Design review of an antibody Fv against a phage protein

Target, a phage protein: MVSAKRKAIESLYIGKCIITEYKEVRNEVTKITKHREVSVVTDQPCKLSFERISSVNQSDGAKAVTQAVKLFIAPEIVIKPGSKITVTQNGVTTDYQNSGEPARYSSHQEIMLELFKGWA

Starting Fv, numbered sequentially along each chain: VH: EVQLVESGGGLVQPGGSLRLSCAASGFTFSDYDMNWVRQAPGKGLEWVGEIGYKELGYTTHYAESVKGRFTISRDDSKNSLYLQMNSLKTEDTAVYYCARFNERVGDGMTDDERADPWGQGTTVTVSS VL: DIVMTQTPLSLSVTPGQPASISCKSSQSLVPSNGYTYFNWVLQKPGQSPQRLIYEVSKRDSGVPDRFSGSGSGTDFTLKISRVEAEDVGVYYCMQLKDPPTFGQGTKLEIK

The predicted pose of the binder on its target:
Amino acid sequence: MVSAKRKAIESLYIGKCIITEYKEVRNEVTKITKHREVSVVTDQPCKLSFERISSVNQSDGAKAVTQAVKLFIAPEIVIKPGSKITVTQNGVTTDYQNSGEPARYSSHQEIMLELFKGWA
Amino acid sequence: EVQLVESGGGLVQPGGSLRLSCAASGFTFSDYDMNWVRQAPGKGLEWVGEIGYKELGYTTHYAESVKGRFTISRDDSKNSLYLQMNSLKTEDTAVYYCARFNERVGDGMTDDERADPWGQGTTVTVSS
Amino acid sequence: DIVMTQTPLSLSVTPGQPASISCKSSQSLVPSNGYTYFNWVLQKPGQSPQRLIYEVSKRDSGVPDRFSGSGSGTDFTLKISRVEAEDVGVYYCMQLKDPPTFGQGTKLEIK
């Protein structure tokens, strides 16, 4: 049973995501193993939050403003390092990867994201 | 230095109302959920309720014993947490604490992020 | 709500002797992420509560190593290997899996 707190938080989730891993997959006919993209989570409710942050000043003294991206998602969802996180929110679809350890709570988790840089 | 300071306690008659305040300093108040806990004279600790931070929609949750009578709010621009108590009963007599509970588990926290600061408490007495 | 039951409710201990406090929860404090949402809290006489132990066994900064926590699932224990005068107060177990709840408290006194 999902707690009242978790239900309230999940009512804020207007986005959806797909989590994809780059895995070894064996072809049963040829017996050859190749790396393939494998979707391990689909149609997962979530929320993206965007914060403005100041970056380190450049040599000319001008500040650059960047956005930090944070993902809110159910606490049981496991995102392995190197996964691609494809998020659609407000009609915009973007590929991300995690950029640190999740902040884990009983009701949800919060994950800092950066743009997906490709498979290693 | 992380500090939480409650105020607004006092003597009130049953059926009355009282508003408690909690002033926060030494941390980024707007990034944290906040809680109220009370302790009746000679008794143990009882959680009263919580309010989520901005990205959690400022959602509130209450213990059944106070639901419908108490309202938690916050003003991030003033680093302040509030407890509005209505329809007070003698069983609401207690010391009221504000607290920041670290409900986050695992590694990757600074000492300040991990800490569970409590205020000194403010006393509410409900009697005829 | 998750009920937290402490035993004993009172302890009187000679300085230098060990002490042990048990806490049992009415349901598992381990959600699907595998972490345990269980803390020990101390309220010294005339003071506000302060956390001693988080995540079952992790000591907060400044907590002496004579304090140790253990347990899993629903059964938890706080041990003090050698009680000192400064250890007096009321010890509460606390869960944070769902709306927070506390045990009844265990009053520790020096004899």

Every structure and every change in binding below was computed, not measured.

1. The variant with heavy E50W, light Y37H and light K97T brought no predicted gain or loss, so the start remained the running best. Heavy Trp50 still lay against target Lys5 but gave up the glutamate's salt bridge. Both light substitutions cost hydrogen bonds to target Ser106. Meanwhile light Asp98 settled against target Ser3 and bonded to the Lys5 backbone, which may have offset those losses.

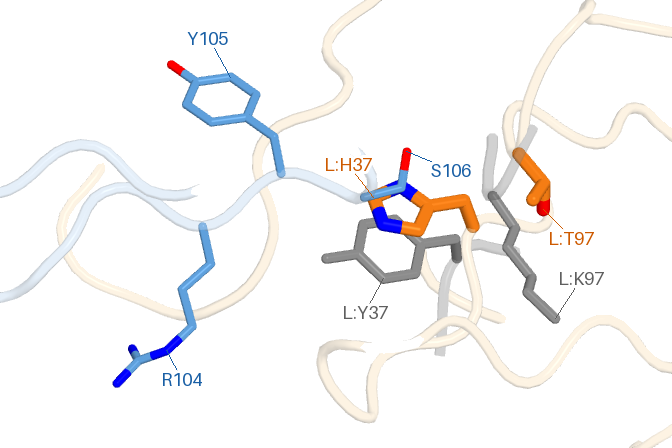
Light Y37H and K97T beside target Arg104, Tyr105 and Ser106, with old side chains gray, new ones orange and target residues blue. Each close-up shows one of several predicted models, with close polar atoms joined by dashes; some don't hold up in repeat predictions, and the text doesn't count them.

2. The binder bearing heavy E55A, heavy R104F and light D98L was predicted to engage the target far less tightly than the running best, and was discarded. It could not be placed reliably, so only the old contacts offered clues. Heavy Glu55 had formed a salt bridge with target Lys47 and a hydrogen bond to Ser49, interactions a methyl side chain cannot supply. Heavy Arg104 had rested on target Ala103 and Tyr105, while light Asp98 had only grazed target Ser3.

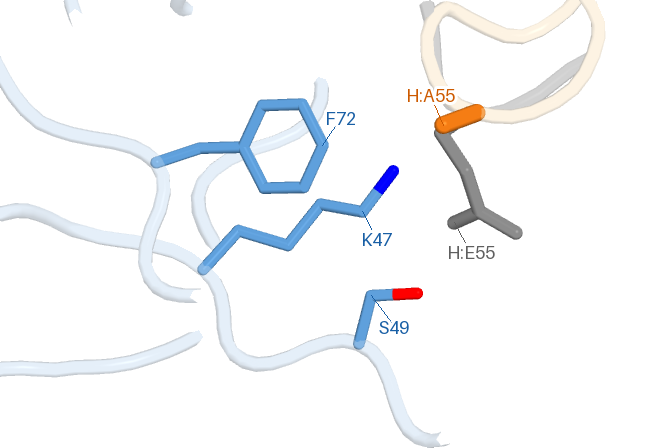
Heavy E55A, laid onto the earlier pose, beside target Lys47, Ser49 and Phe72.

3. The way I read the prediction, heavy L56Y, heavy R104I and light Y35E were a large loss for binding, and I found no dependable pose to explain it. Heavy Leu56 had sat against target Ile9, Phe72 and His108, where tyrosine may have been too bulky. The other two substitutions removed side chains that had touched target Ala103 to Tyr105, so the blame could not be divided. None was kept.

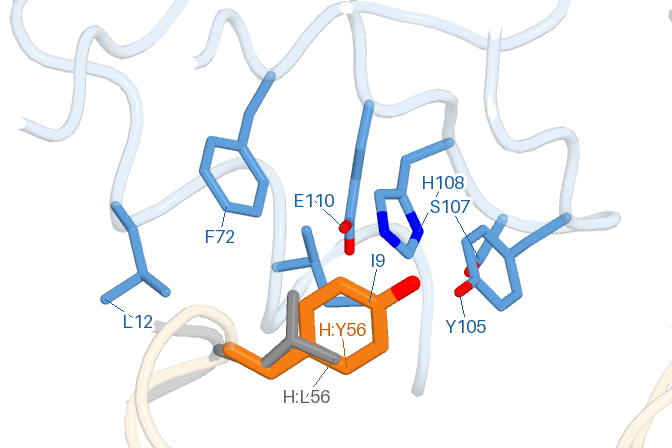
Heavy L56Y, laid onto the earlier pose, near target Ile9, Leu12, Phe72 and His108.

4. Upon light K97W and P99F, the complex was predicted to form more readily, and this variant became the running best. Light Trp97 kept the backbone hydrogen bond to target Ser106 and spread across Met1, Val2 and Ser3. Light Phe99 covered target Ala4 and Lys5, whereas proline had made no lasting contact. The aromatic rings probably helped by burying the target's N-terminal stretch, though neither was tested alone. Heavy Glu55 also switched its salt bridge from target Lys47 to Lys70.

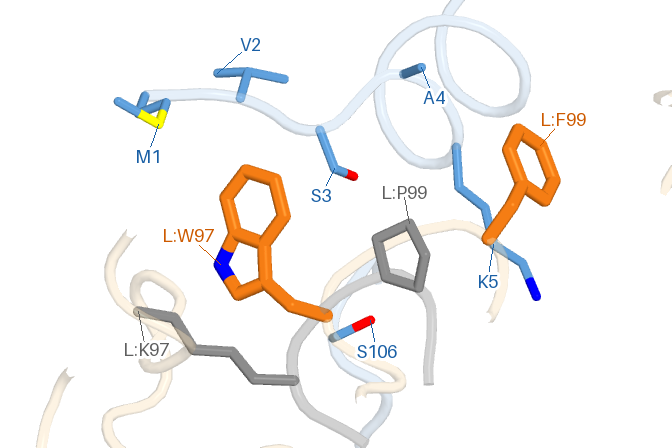
Light K97W and P99F with target Met1 through Lys5 and Ser106.

5. The variant with heavy Y53R, light S32E and light F99N was one to drop, predicted to bind worse. Heavy Arg53 turned a hydrogen bond with target Glu110 into a salt bridge, but brought its positive charge close to target Lys70. Light Glu32 lost the serine's hydrogen bond to target Glu76, and light Asn99 hardly reached target Ala4 and Lys5. The new ion pair apparently did not cover these costs.

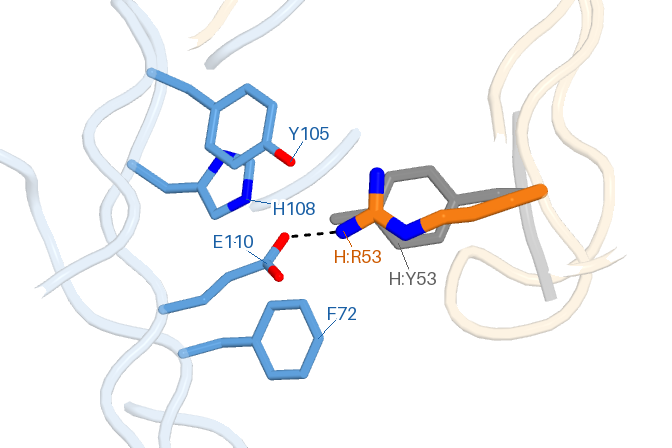
Heavy Y53R among target Phe72, Tyr105, His108 and Glu110.

6. The binder bearing light N33V and F99Q was modelled as holding the target far less tightly than the running best, and was set aside. Light Val33 touched target Pro75 and Glu76, but its nonpolar side chain could not replace the asparagine's hydrogen bond to the target Tyr105 backbone. Light Gln99 lost the ring's contact with target Ala4 and Lys5. Either loss could have mattered.

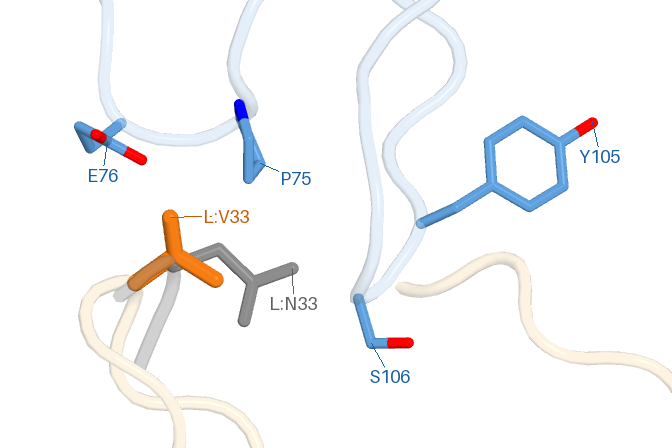
Light N33V near target Pro75, Glu76, Tyr105 and Ser106.

7. As I saw it, heavy Y53H, E103D and R104M were a predicted loss for binding, which left the running best unchanged. Heavy His53 fell short of the tyrosine's hydrogen bond to target Glu110. Heavy Asp103 traded a salt bridge with target Lys5 for contact with Tyr105 and hydrogen bonds to Ser106. Heavy Met104 lay on target Ala103 and Tyr105 as arginine had, so the visible losses pointed more to the other two positions.

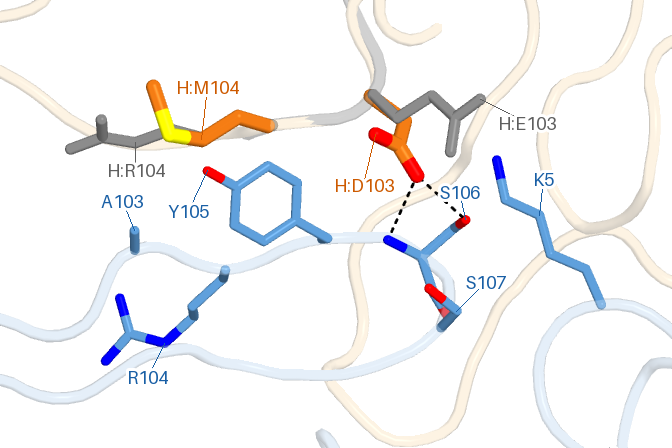
Heavy E103D and R104M with target Lys5 and Ala103 through Ser107.

8. Upon heavy Y53N, heavy E55D and light D98K, the complex was expected to form far less readily, and the variant was rejected. No trustworthy pose emerged. In the running best, light Asp98 had bonded to the backbone of target Ala4 and Lys5, at the start of a helix. Exposed amide groups there generally welcome a carboxylate, making lysine a plausible culprit. The shorter heavy side chains might also have disturbed contacts with target Glu110 and Lys70.

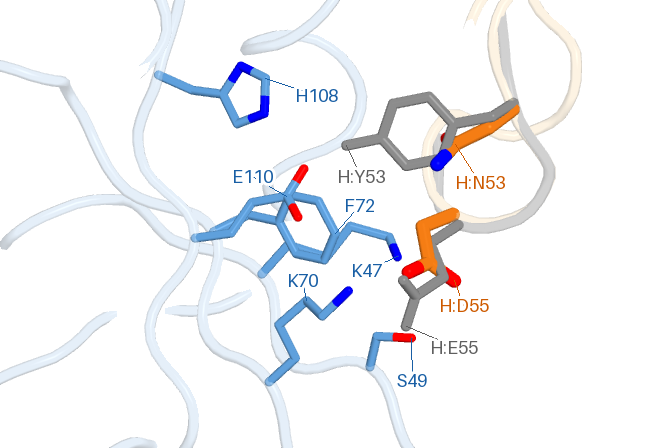
Heavy E55D and Y53N, laid onto the earlier pose, near target Lys47, Ser49, Lys70 and Glu110.

9. The light N33Y, F38L and F99N variant was a drop, with weaker computed binding. Light Tyr33 gave up the bond to the target Tyr105 backbone for one to Pro75, and leaned on target Arg104. Light position 38 had no stable contact before or after, so any effect there was presumably indirect. Light Asn99 again failed to cover target Ala4 and Lys5 as phenylalanine had.

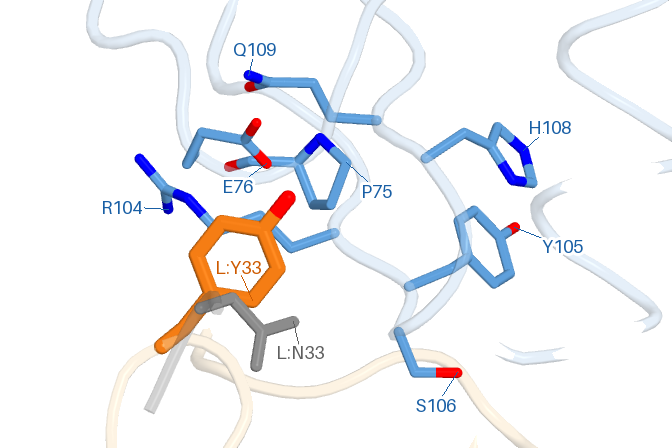
Light N33Y beside target Pro75, Glu76, Arg104 and Tyr105.

10. The binder bearing heavy E103D, heavy G106D and light Y37M was predicted to engage the target more tightly than the running best, and replaced it. This time heavy Asp103 kept the salt bridge with target Lys5 while adding a main-chain hydrogen bond with Ser106. Heavy Asp106, where glycine had made no regular contact, met target Ala103 and Arg104 and bonded to the latter's backbone. Light Met37 retained only packing against target Ser106, losing the tyrosine's hydrogen bond. A firmer hold on this strand's backbone may have outweighed that loss.

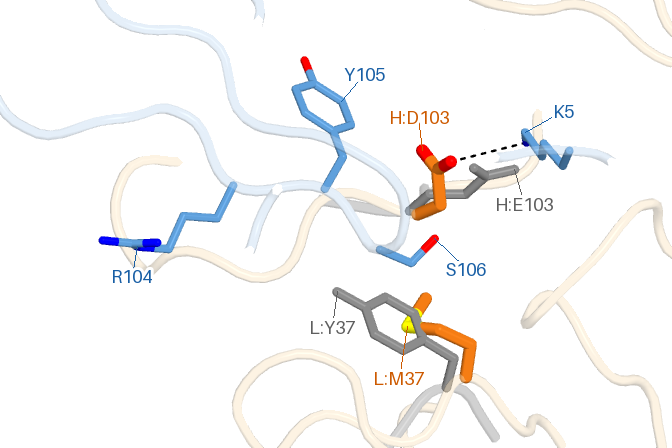
Heavy E103D and light Y37M with target Lys5, Arg104, Tyr105 and Ser106.

11. By my reading, heavy D106S and light N33D were a loss for modelled binding, and neither was carried forward. Heavy Ser106 let go of target Ala103 and Arg104. Light Asp33 gained a salt bridge with target Arg104 in place of the asparagine's backbone partner, by then target Pro75. Pairing with that arginine's charge seemed a poor exchange for the backbone hydrogen bonds.

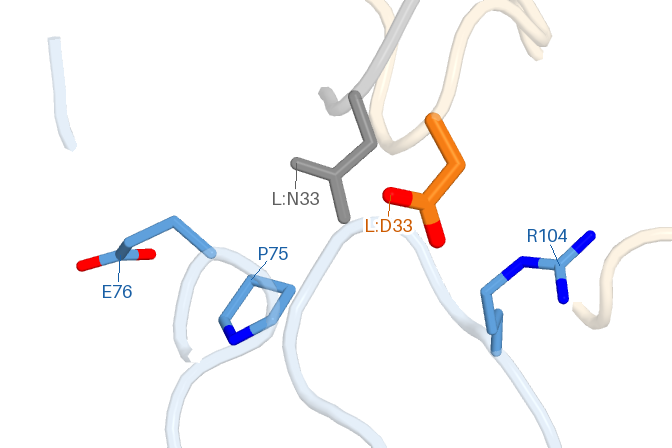
Light N33D near target Pro75, Glu76 and Arg104.

12. Upon heavy D106G, heavy T110S and light F99N, the complex was computed to form far less readily, so the running best stood. Heavy Gly106 lost the aspartate's grip on target Ala103 and Arg104, and light Asn99 lost the packing on target Ala4 and Lys5. Heavy position 110 made no consistent contact either way. Releasing two separate patches at once might account for the size of the fall.

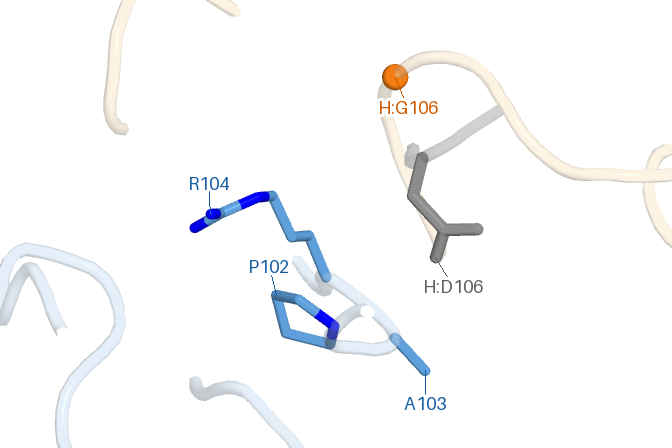
Heavy D106G beside target Pro102, Ala103 and Arg104.

13. The variant with heavy E55D, heavy G57R and light Y35K was a keeper, predicted to bind better, and became the running best. Heavy Asp55 lost a hydrogen bond to target Ser49 but kept the Lys70 salt bridge. It stayed near target Glu51 yet no longer crowded Glu110, which may have eased repulsion. Heavy Arg57 lay against target Lys47 despite their like charges, whereas glycine had merely brushed target Leu12. Nearby, heavy Lys54 gained a salt bridge with target Glu51, and heavy Tyr53 a hydrogen bond to target Lys70. Light position 35 had no stable contact to explain any contribution.

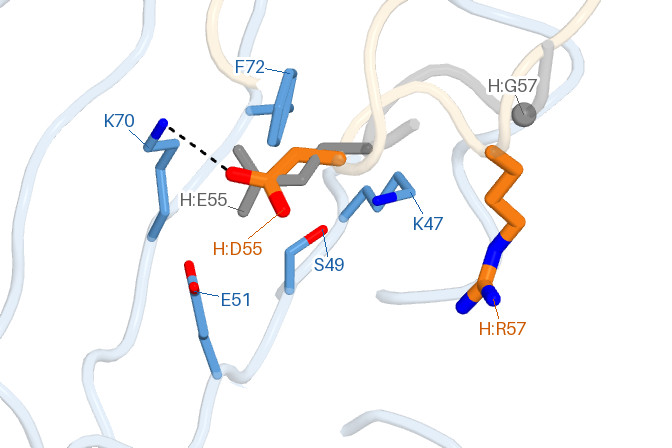
Heavy E55D and G57R with target Lys47, Ser49, Glu51, Lys70 and Phe72.

14. The binder bearing light Q27Y and D98Y was expected to grip the target far less tightly than the running best, and was discarded. Light position 27 only skimmed target Met1 in both forms. Light Tyr98 covered target Ser3 to Lys5 but lost both of the aspartate's hydrogen bonds to the helix backbone. That was the likeliest cause, suggesting that bulk could not stand in for capping the helix.

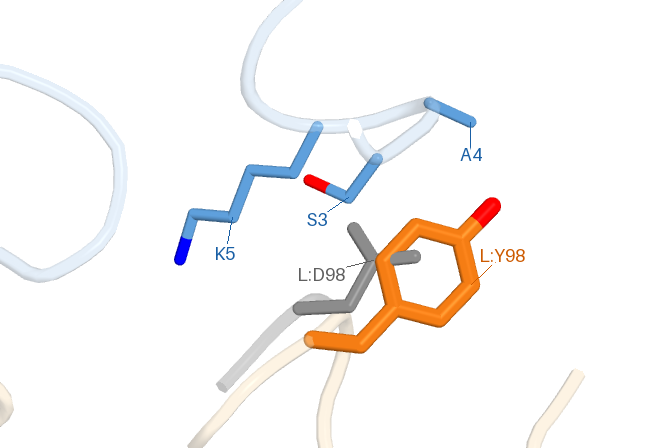
Light D98Y beside target Ser3, Ala4 and Lys5.

15. To my eye, heavy L56V, heavy V105F and light W97N were a non-event for predicted binding, and the running best was retained. Heavy Val56 touched the same target residues as leucine: Ile9, Leu12 and Phe72. Heavy Phe105 preserved the valine's packing and its main-chain hydrogen bond with target Arg104, which needs no particular side chain. Light Asn97 left target Ser3 but still bonded to Ser106.

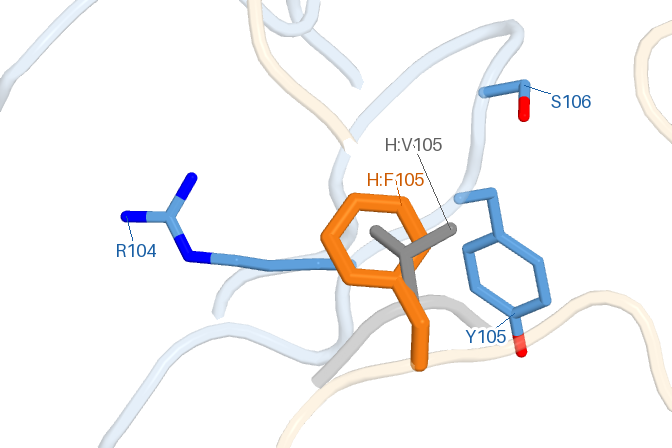
Heavy V105F with target Arg104, Tyr105 and Ser106.

The overall best was variant 13, with a confidently modelled interface and far better predicted binding than the start. It carried heavy E55D, G57R, E103D and G106D, and light Y35K, Y37M, K97W and P99F.

Final design: VH: EVQLVESGGGLVQPGGSLRLSCAASGFTFSDYDMNWVRQAPGKGLEWVGEIGYKDLRYTTHYAESVKGRFTISRDDSKNSLYLQMNSLKTEDTAVYYCARFNDRVDDGMTDDERADPWGQGTTVTVSS VL: DIVMTQTPLSLSVTPGQPASISCKSSQSLVPSNGKTMFNWVLQKPGQSPQRLIYEVSKRDSGVPDRFSGSGSGTDFTLKISRVEAEDVGVYYCMQLWDFPTFGQGTKLEIK

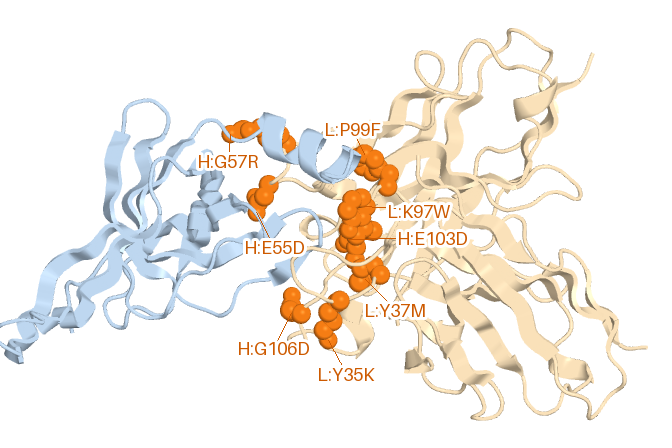
The whole final complex, with the target pale blue, the binder pale orange and side chains that differ from the start as orange spheres.

Because substitutions always came in groups, the preferences of single positions remained inferences. At the target's N-terminal helix, the predictions favored light Asp98 to cap the backbone and aromatic light Phe99 beside it, with acidic heavy Asp33, Glu50 and Asp103 around target Lys5. Along target Ala103 to Ser106, they favored backbone hydrogen bonds from heavy Val105 and Asp106 and light Asn33, plus packing from heavy Arg104. Around target Lys70 and Glu110, they favored an uncharged hydrogen-bonding group, heavy Tyr53, and a short acid, heavy Asp55, with a modest aliphatic side chain at heavy 56 against target Ile9, Leu12 and Phe72.

Heavy 105 and light 97 appeared tolerant, whereas every variant replacing heavy Tyr53, Arg104 or Asp106, or light Asn33, lost predicted binding. The clearest things to avoid were a polar amide in place of light Phe99 and the removal of light Asp98, which accompanied a large predicted loss each time.